Mutating an antibody against a bacterial MIP18 family-like protein

The target is a bacterial MIP18 family-like domain-containing protein.

Target sequence: MTREEVYQAIEKVEHPEIAATLVELGMILDISVQGQTATVAMALPTLGIPEMVQVALSDSLRQPIENLGLKMEVEFFEMTDQAKNNFFQMAQARWKGSI

Starting antibody Fv, with each chain numbered sequentially: VH: EVQLVESGGGLVKPGGSLRLSCAASGFEFKGSFLHWVRQAPGKGLEWVSSIYGGGDNAYYADSVKGRFTISRDNSGNSLFLQMNSLRVEDTAVYYCARSNYRLEGNSLVYTIANWGQGTLVTVSS VL: QSVLTQTPSASGTPGQRVTISCSGSRSNIGLYDVYWFQQFPGAAPQLLIYRDDERRSGVPARFSGSKSDTSASLAISGLRSEDEAHYYCAAWDRSLNELVFGGGTKVTVL

All structures and binding changes here come from computational predictions, and none is measured.

The first trial puts leucine in place of heavy-chain Asn57, a CDR-H2 residue that only grazes target Val55 and Asp59. The predicted verdict is that the change stabilizes binding. Leucine rests against Val55, Ala56 and Asp59, probably because a nonpolar side chain suits this partly hydrophobic stretch of helix better than an amide does. The variant becomes the incumbent, the best design so far and the basis for further mutations.

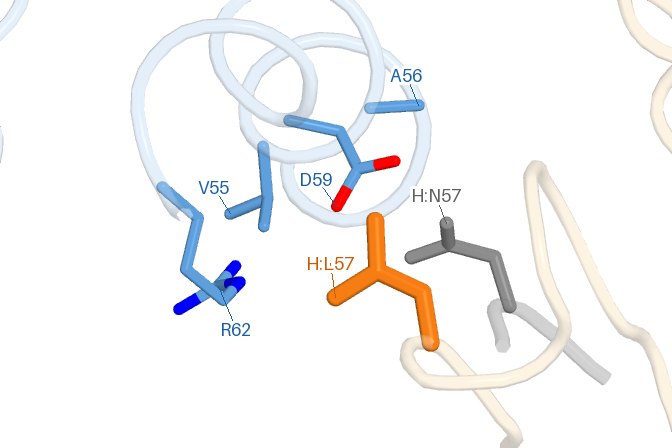
Leucine in place of heavy-chain Asn57 near target Val55, Ala56 and Asp59, with the old side chain gray, the new one orange and target residues blue. Each close-up shows one of several predicted models, with close polar atoms joined by dashes; some don't hold up in repeat predictions, and the text doesn't count them.

The second trial puts tyrosine in place of heavy-chain Phe33 (CDR-H1), which contacts target Met52, Val53 and Ala56, and leucine in place of heavy-chain Tyr101 (CDR-H3), which contacts target Ile49, Val53 and Leu57. As a result, much predicted affinity is gained. Tyr33 lies against Val53 and Ala56, Leu101 meets target Glu17 and Val53, and light-chain Tyr32 gains a hydrogen bond to target Glu51. The pair may fit better around Val53, though their contributions cannot be separated. Both are carried forward.

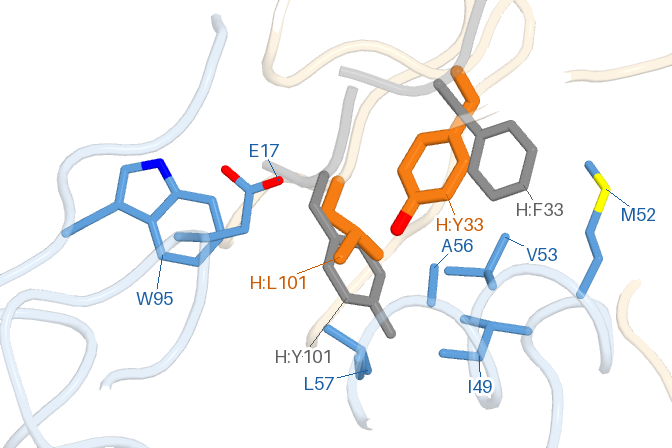
Tyrosine in place of heavy-chain Phe33 and leucine in place of heavy-chain Tyr101, with target Glu17, Met52, Val53 and Ala56.

The third trial puts alanine in place of heavy-chain Tyr33, which touches target Val53 and Ala56, and arginine in place of heavy-chain Tyr110 (CDR-H3), which covers target Ile49, Pro50 and Val53. This variant is expected to lose a great deal of affinity. Its pose is too uncertain to assign contacts, but removing two rings and bringing a charge to a hydrophobic patch is a plausible cause. The incumbent stays.

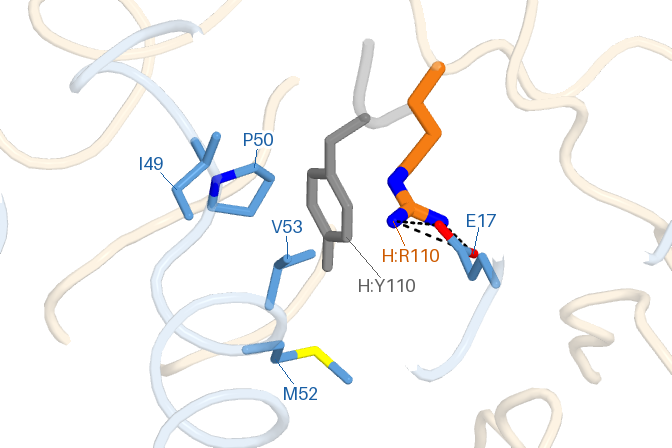
Arginine in place of heavy-chain Tyr110, with target Ile49, Pro50 and Val53.

The fourth trial puts phenylalanine in place of heavy-chain Tyr33 and asparagine in place of heavy-chain Leu57, residues that touch target Val53 and Ala56, and Ala56 and Asp59, respectively. The predicted consequence is greatly weakened binding. Phe33 regains Met52, but Asn57 only skims the helix, and light-chain Tyr32 loses its hydrogen bond to Glu51. Giving up leucine's packing probably explains part of the loss, and the missing hydroxyl may add to it. Neither reversion is kept.

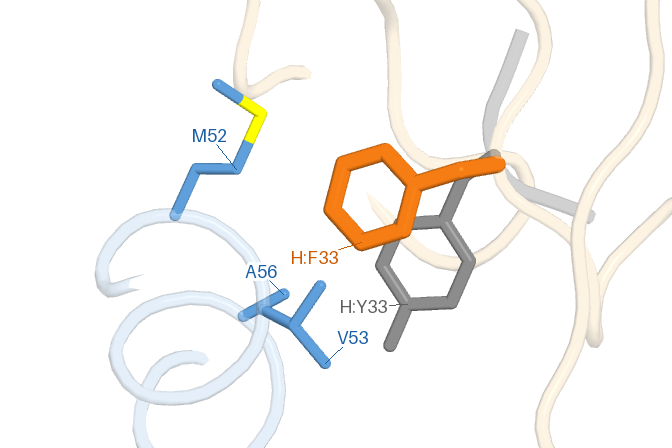
Phenylalanine in place of heavy-chain Tyr33, with target Met52, Val53 and Ala56.

The fifth trial puts phenylalanine in place of light-chain Leu31, a CDR-L1 residue that brushes target Leu47 and Gly48. The change is modelled as strongly destabilizing for binding. The ring reaches Leu47, but the Glu51 hydrogen bond disappears, as do the contacts of heavy-chain Leu108 with target Pro45 and heavy-chain Tyr110 with Ile49. Extra bulk here seems to disturb the fit along this target loop. Leu31 stays.

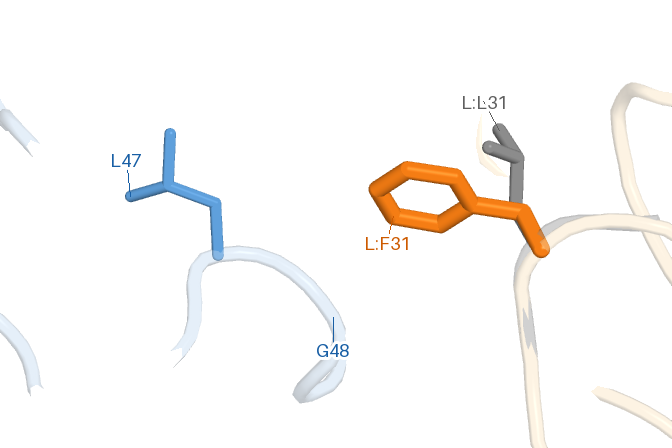
Phenylalanine in place of light-chain Leu31 near target Leu47 and Gly48, with the old binder laid onto the new pose.

The sixth trial puts glycine in place of heavy-chain Asn106 (CDR-H3), which lies against target Phe88 and hydrogen-bonds to target Gln92. With this mutation, much predicted affinity is lost. Glycine hardly reaches either residue, and neighboring heavy-chain Gly105 loses its backbone hydrogen bond to Gln92. The asparagine probably both grips this helix and steadies its own loop, and it is retained.

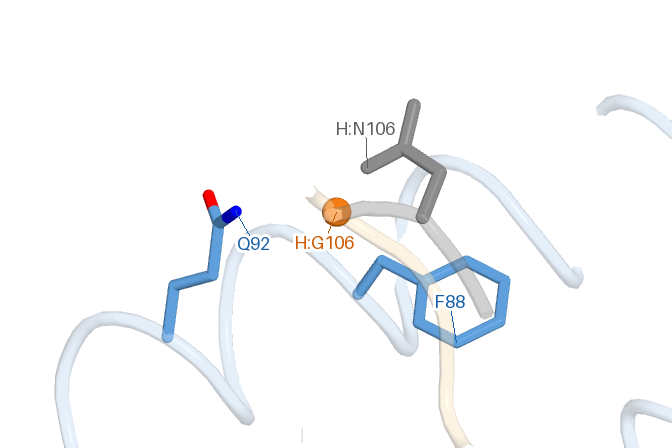
Glycine in place of heavy-chain Asn106, with target Phe88 and Gln92.

The seventh trial changes CDR-H1, with phenylalanine in place of heavy-chain Glu28, which has no steady target contact, and aspartate in place of heavy-chain His35, which grazes target Met52. The variant is predicted to lose affinity. Phe28 only brushes target Ser98, and Asp35 makes no lasting contact. A carboxylate near the nonpolar methionine may be costly, with little gained from the new ring. Both mutations are dropped.

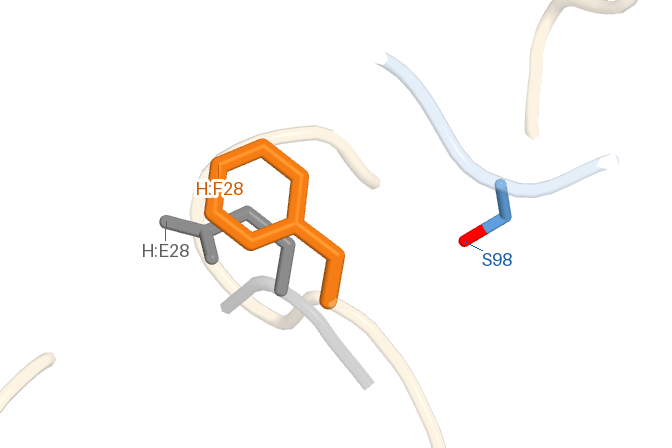
Phenylalanine in place of heavy-chain Glu28, with target Ser98.

The eighth trial puts phenylalanine in place of heavy-chain Ser50 (CDR-H2), which touches target Met52, and valine in place of heavy-chain Thr111 (CDR-H3), which has no steady target contact. The computed consequence is strengthened binding. Phe50 and heavy-chain His35 now both press on Met52, and heavy-chain Asn100 reaches target Ser98, although light-chain Arg94 loses a salt bridge to Glu51. Methionine packs well against rings, which may explain the gain, but an indirect effect of Val111, still without target contact, is possible. This variant becomes the incumbent.

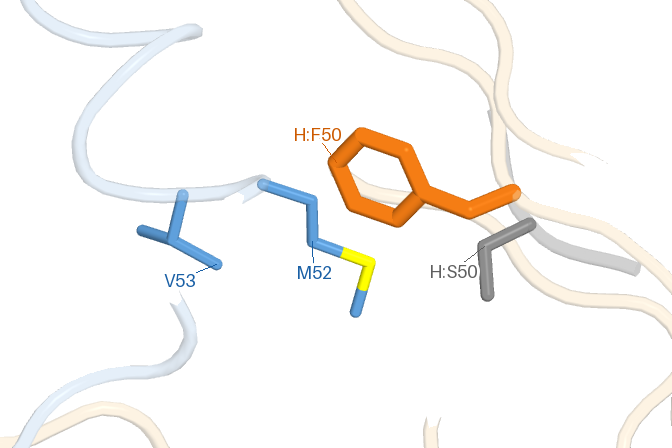
Phenylalanine in place of heavy-chain Ser50, with target Met52 and Val53.

The ninth trial changes CDR-H2, with phenylalanine in place of heavy-chain Tyr52, which contacts target Ala56 and Asp59, and threonine in place of heavy-chain Leu57, which contacts target Val55 and Ala56. The predicted verdict is strong destabilization of binding. Phe52 touches target Pro16 and Ala56, while Thr57 hydrogen-bonds to Asp59 but leaves Val55. Heavy-chain Leu101 also loses Val53. The new hydrogen bonds apparently cannot repay the lost packing, and the incumbent stands.

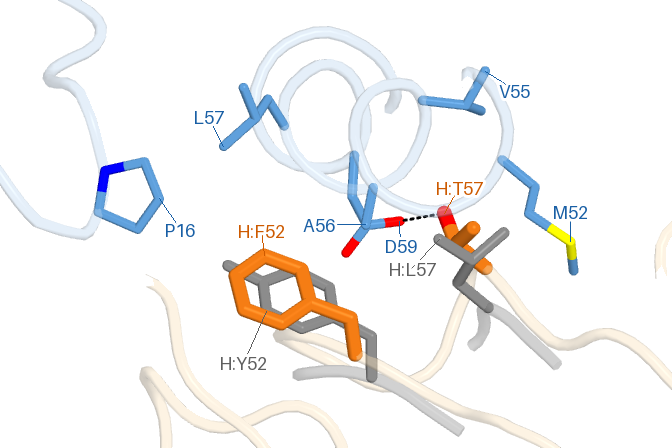
Phenylalanine in place of heavy-chain Tyr52 and threonine in place of heavy-chain Leu57, with target Pro16, Val55, Ala56 and Asp59.

The tenth trial puts arginine in place of heavy-chain Tyr110, the ring over target Ile49, Pro50 and Val53, and proline in place of light-chain Asp33 (CDR-L1), which shares a backbone hydrogen bond with target Gly48. As a result, predicted affinity falls sharply. No reliable pose emerges, as in the earlier variant with Arg110. That common mutation is suspect, but proline also lacks a backbone NH and could distort CDR-L1. Neither is adopted.

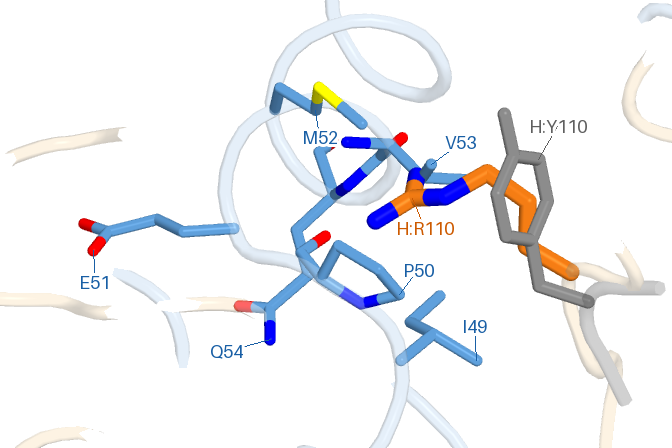
Arginine in place of heavy-chain Tyr110 near target Ile49, Pro50 and Val53, with the variant laid onto the earlier design's pose.

The eleventh trial puts methionine in place of heavy-chain Tyr52, which lies on target Ala56 and Asp59, and tyrosine in place of heavy-chain Arg98 (CDR-H3), which hydrogen-bonds to target Ser98. The variant is expected to lose much of the incumbent's affinity. Met52 of the heavy chain keeps only Ala56, Tyr98 has no steady contact, and heavy-chain Arg102 lets go of target Ile99. Both mutations remove contacts, so either could be responsible, and both are discarded.

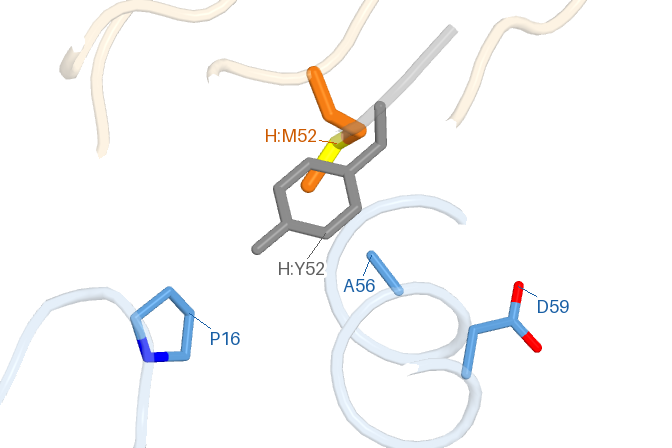
Methionine in place of heavy-chain Tyr52, with target Pro16, Ala56 and Asp59.

The twelfth trial puts valine in place of light-chain Leu31, which lightly touches target Leu47 and Gly48. The predicted consequence is preserved binding. Valine makes the same glancing contacts, suggesting that this position accepts a smaller aliphatic side chain more readily than a ring. With no clear gain, the incumbent keeps leucine.

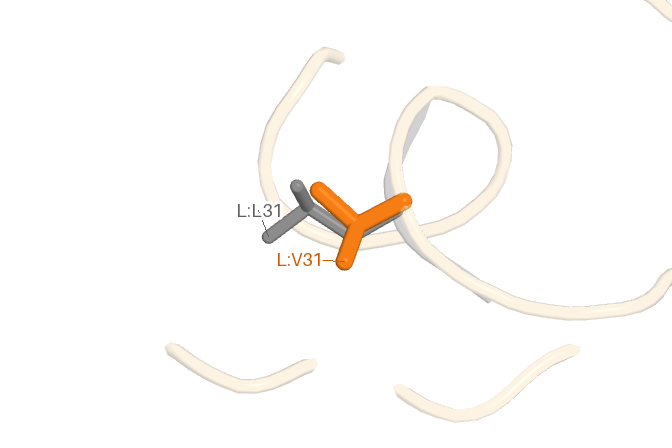
Valine in place of light-chain Leu31, with no target residue close enough to be drawn.

The thirteenth trial puts asparagine in place of heavy-chain Tyr33, which rests on target Val53, and aspartate in place of light-chain Leu31, beside target Leu47 and Gly48. The pair is computed to be strongly destabilizing for binding. Asn33 makes no steady contact, Asp31 only grazes Gly48, and heavy-chain Leu101 also leaves Val53. Uncovering that valine is a likely cost, and the new charge may add another. The incumbent is unchanged.

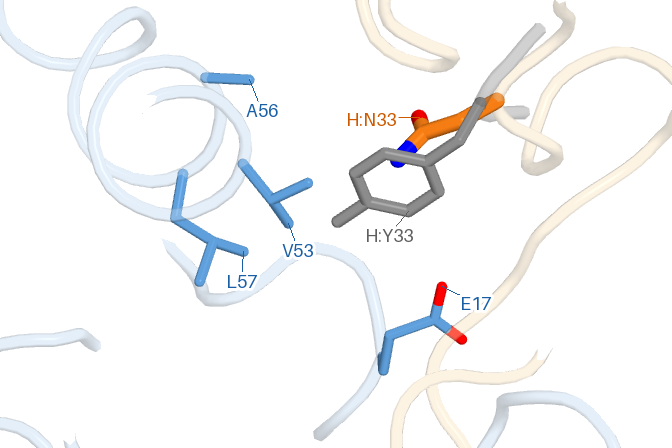
Asparagine in place of heavy-chain Tyr33, with target Glu17, Val53, Ala56 and Leu57.

The fourteenth trial puts histidine in place of heavy-chain Phe50, which contacts target Met52, and tyrosine in place of heavy-chain Asn100 (CDR-H3), which contacts target Ser98. Through these mutations, predicted affinity is lost. Both new rings keep those partners, but heavy-chain His35 loses Met52 and heavy-chain Leu57 loses Val55. The more polar histidine may suit methionine less well, though Tyr100 could also be responsible. Neither is carried forward.

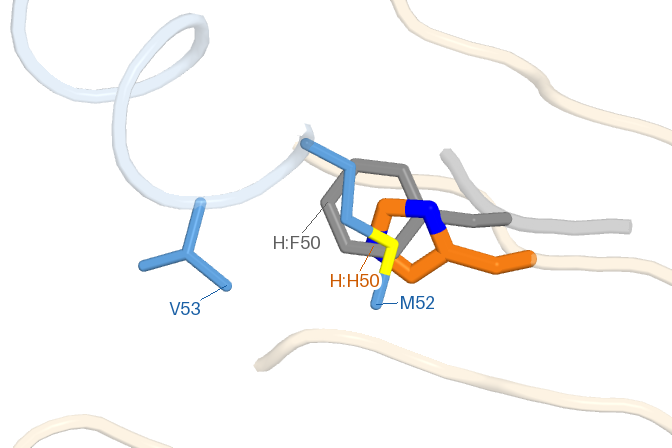
Histidine in place of heavy-chain Phe50, with target Met52 and Val53.

The fifteenth trial puts glycine in place of heavy-chain Asp56, a CDR-H2 residue that forms a salt bridge with target Arg62 in the incumbent. This variant is predicted to bind far more weakly. Glycine makes no steady contact, and some packing on Met52, Val53 and Ser98 also disappears. The charge pair probably helps anchor the loop, so Asp56 stays.

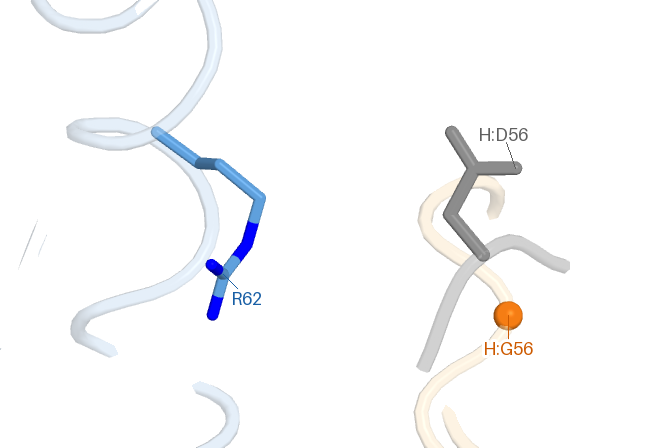
Glycine in place of heavy-chain Asp56, with target Arg62.

The sixteenth trial puts phenylalanine in place of heavy-chain Tyr33, which touches target Val53, and serine in place of heavy-chain Phe50, which touches target Met52. The modelled consequence is greatly weakened binding. Phe33 spreads over Met52, Val53 and Ala56, but Ser50 and heavy-chain His35 are off Met52, and heavy-chain Arg98 loses its hydrogen bond to Ser98. Thinner cover for the methionine may contribute, although both variants that restore Phe33 fare poorly. The incumbent remains.

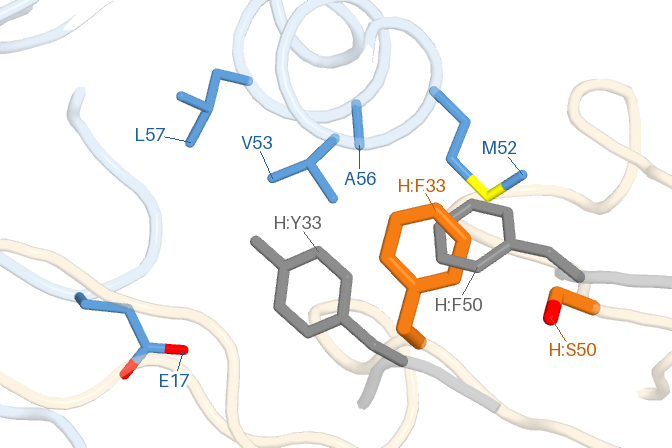
Phenylalanine in place of heavy-chain Tyr33 and serine in place of heavy-chain Phe50, with target Met52, Val53 and Ala56.

The seventeenth trial puts tyrosine in place of both heavy-chain Asp56, the partner of target Arg62, and heavy-chain Arg102 (CDR-H3), which lies against target Ile99. The predicted verdict is destabilization of binding. Tyr56 finds no steady contact, Tyr102 only brushes target Trp95, and hydrogen bonds to Ser98 and Gln92 are lost. The broken salt bridge probably contributes, as with glycine at this position. Both mutations are set aside.

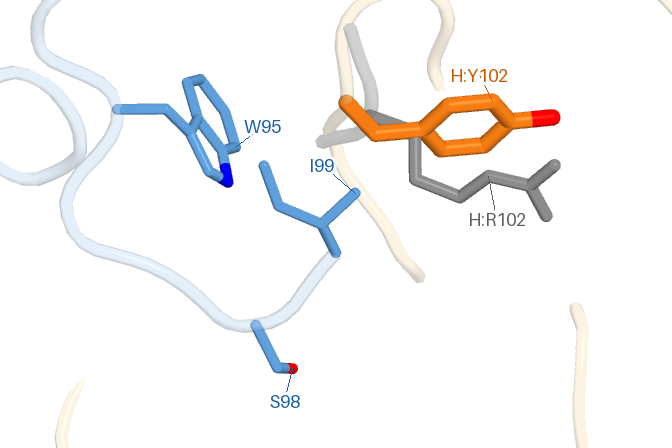
Tyrosine in place of heavy-chain Arg102, with target Trp95, Ser98 and Ile99.

The eighteenth trial puts histidine in place of heavy-chain Asn100, which sits against target Ser98. As a result, a large amount of predicted affinity is lost. Histidine still touches Ser98, so the local contact does not explain the drop. Elsewhere, heavy-chain His35 loses Met52, heavy-chain Leu101 loses Val53 and the Glu51 hydrogen bond breaks, hinting that a ring here may shift CDR-H3. Asn100 stays.

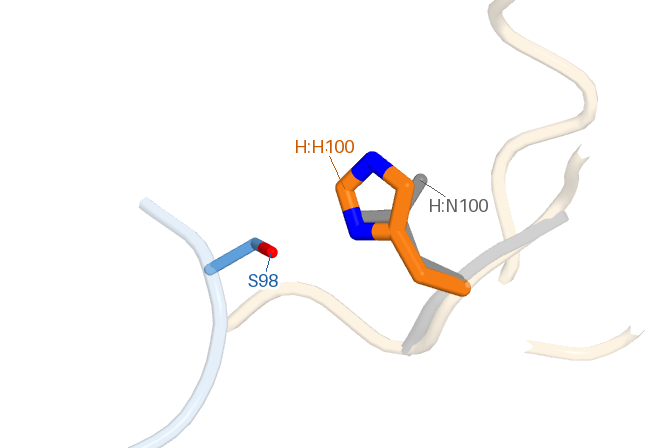
Histidine in place of heavy-chain Asn100, with target Ser98.

The best design overall comes from the eighth trial. It carries heavy-chain Tyr33, Phe50, Leu57, Leu101 and Val111, has a confidently modelled interface, and is predicted to bind far better than the start.

Final design: VH: EVQLVESGGGLVKPGGSLRLSCAASGFEFKGSYLHWVRQAPGKGLEWVSFIYGGGDLAYYADSVKGRFTISRDNSGNSLFLQMNSLRVEDTAVYYCARSNLRLEGNSLVYVIANWGQGTLVTVSS VL: QSVLTQTPSASGTPGQRVTISCSGSRSNIGLYDVYWFQQFPGAAPQLLIYRDDERRSGVPARFSGSKSDTSASLAISGLRSEDEAHYYCAAWDRSLNELVFGGGTKVTVL

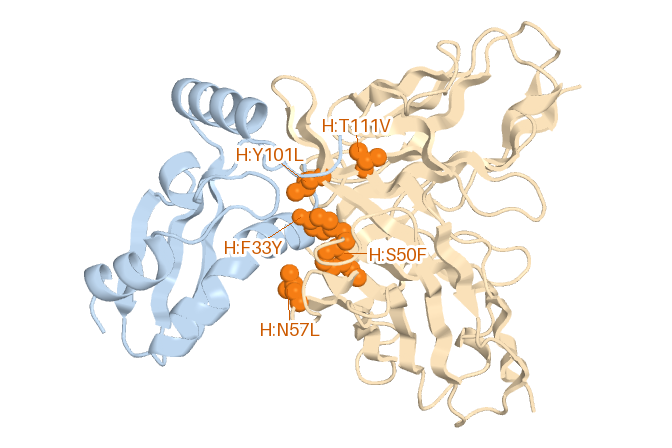
The whole final complex, with the target pale blue, the binder pale orange and the side chains that differ from the start as orange spheres.

Against this target, the predictions favor aromatic and aliphatic cover for the helix bearing Met52, Val53, Val55 and Ala56. Heavy-chain His35, Phe50 and Tyr59 and light-chain Trp92 surround Met52. Heavy-chain Tyr33, Leu101 and Tyr110 cover Val53, while heavy-chain Tyr52 and Leu57 lie farther along the helix. Heavy-chain Leu103 and Leu108 meet a second hydrophobic patch at target Phe88 and Trp95. Many of these residues are changed only in pairs or never, so their individual importance is uncertain.

Around that packing, the predictions favor specific polar partners: aspartate at heavy-chain 56 for target Arg62 and asparagine at heavy-chain 106 for target Gln92, with light-chain Tyr32 bonding to target Glu51 and the light-chain Asp33 backbone to target Gly48. They also favor asparagine at heavy-chain 100 and a modest aliphatic residue at light-chain 31. They disfavor rings at those two positions, glycine at heavy-chain 56 or 106, and variants that bring small, polar or charged side chains into the hydrophobic cover.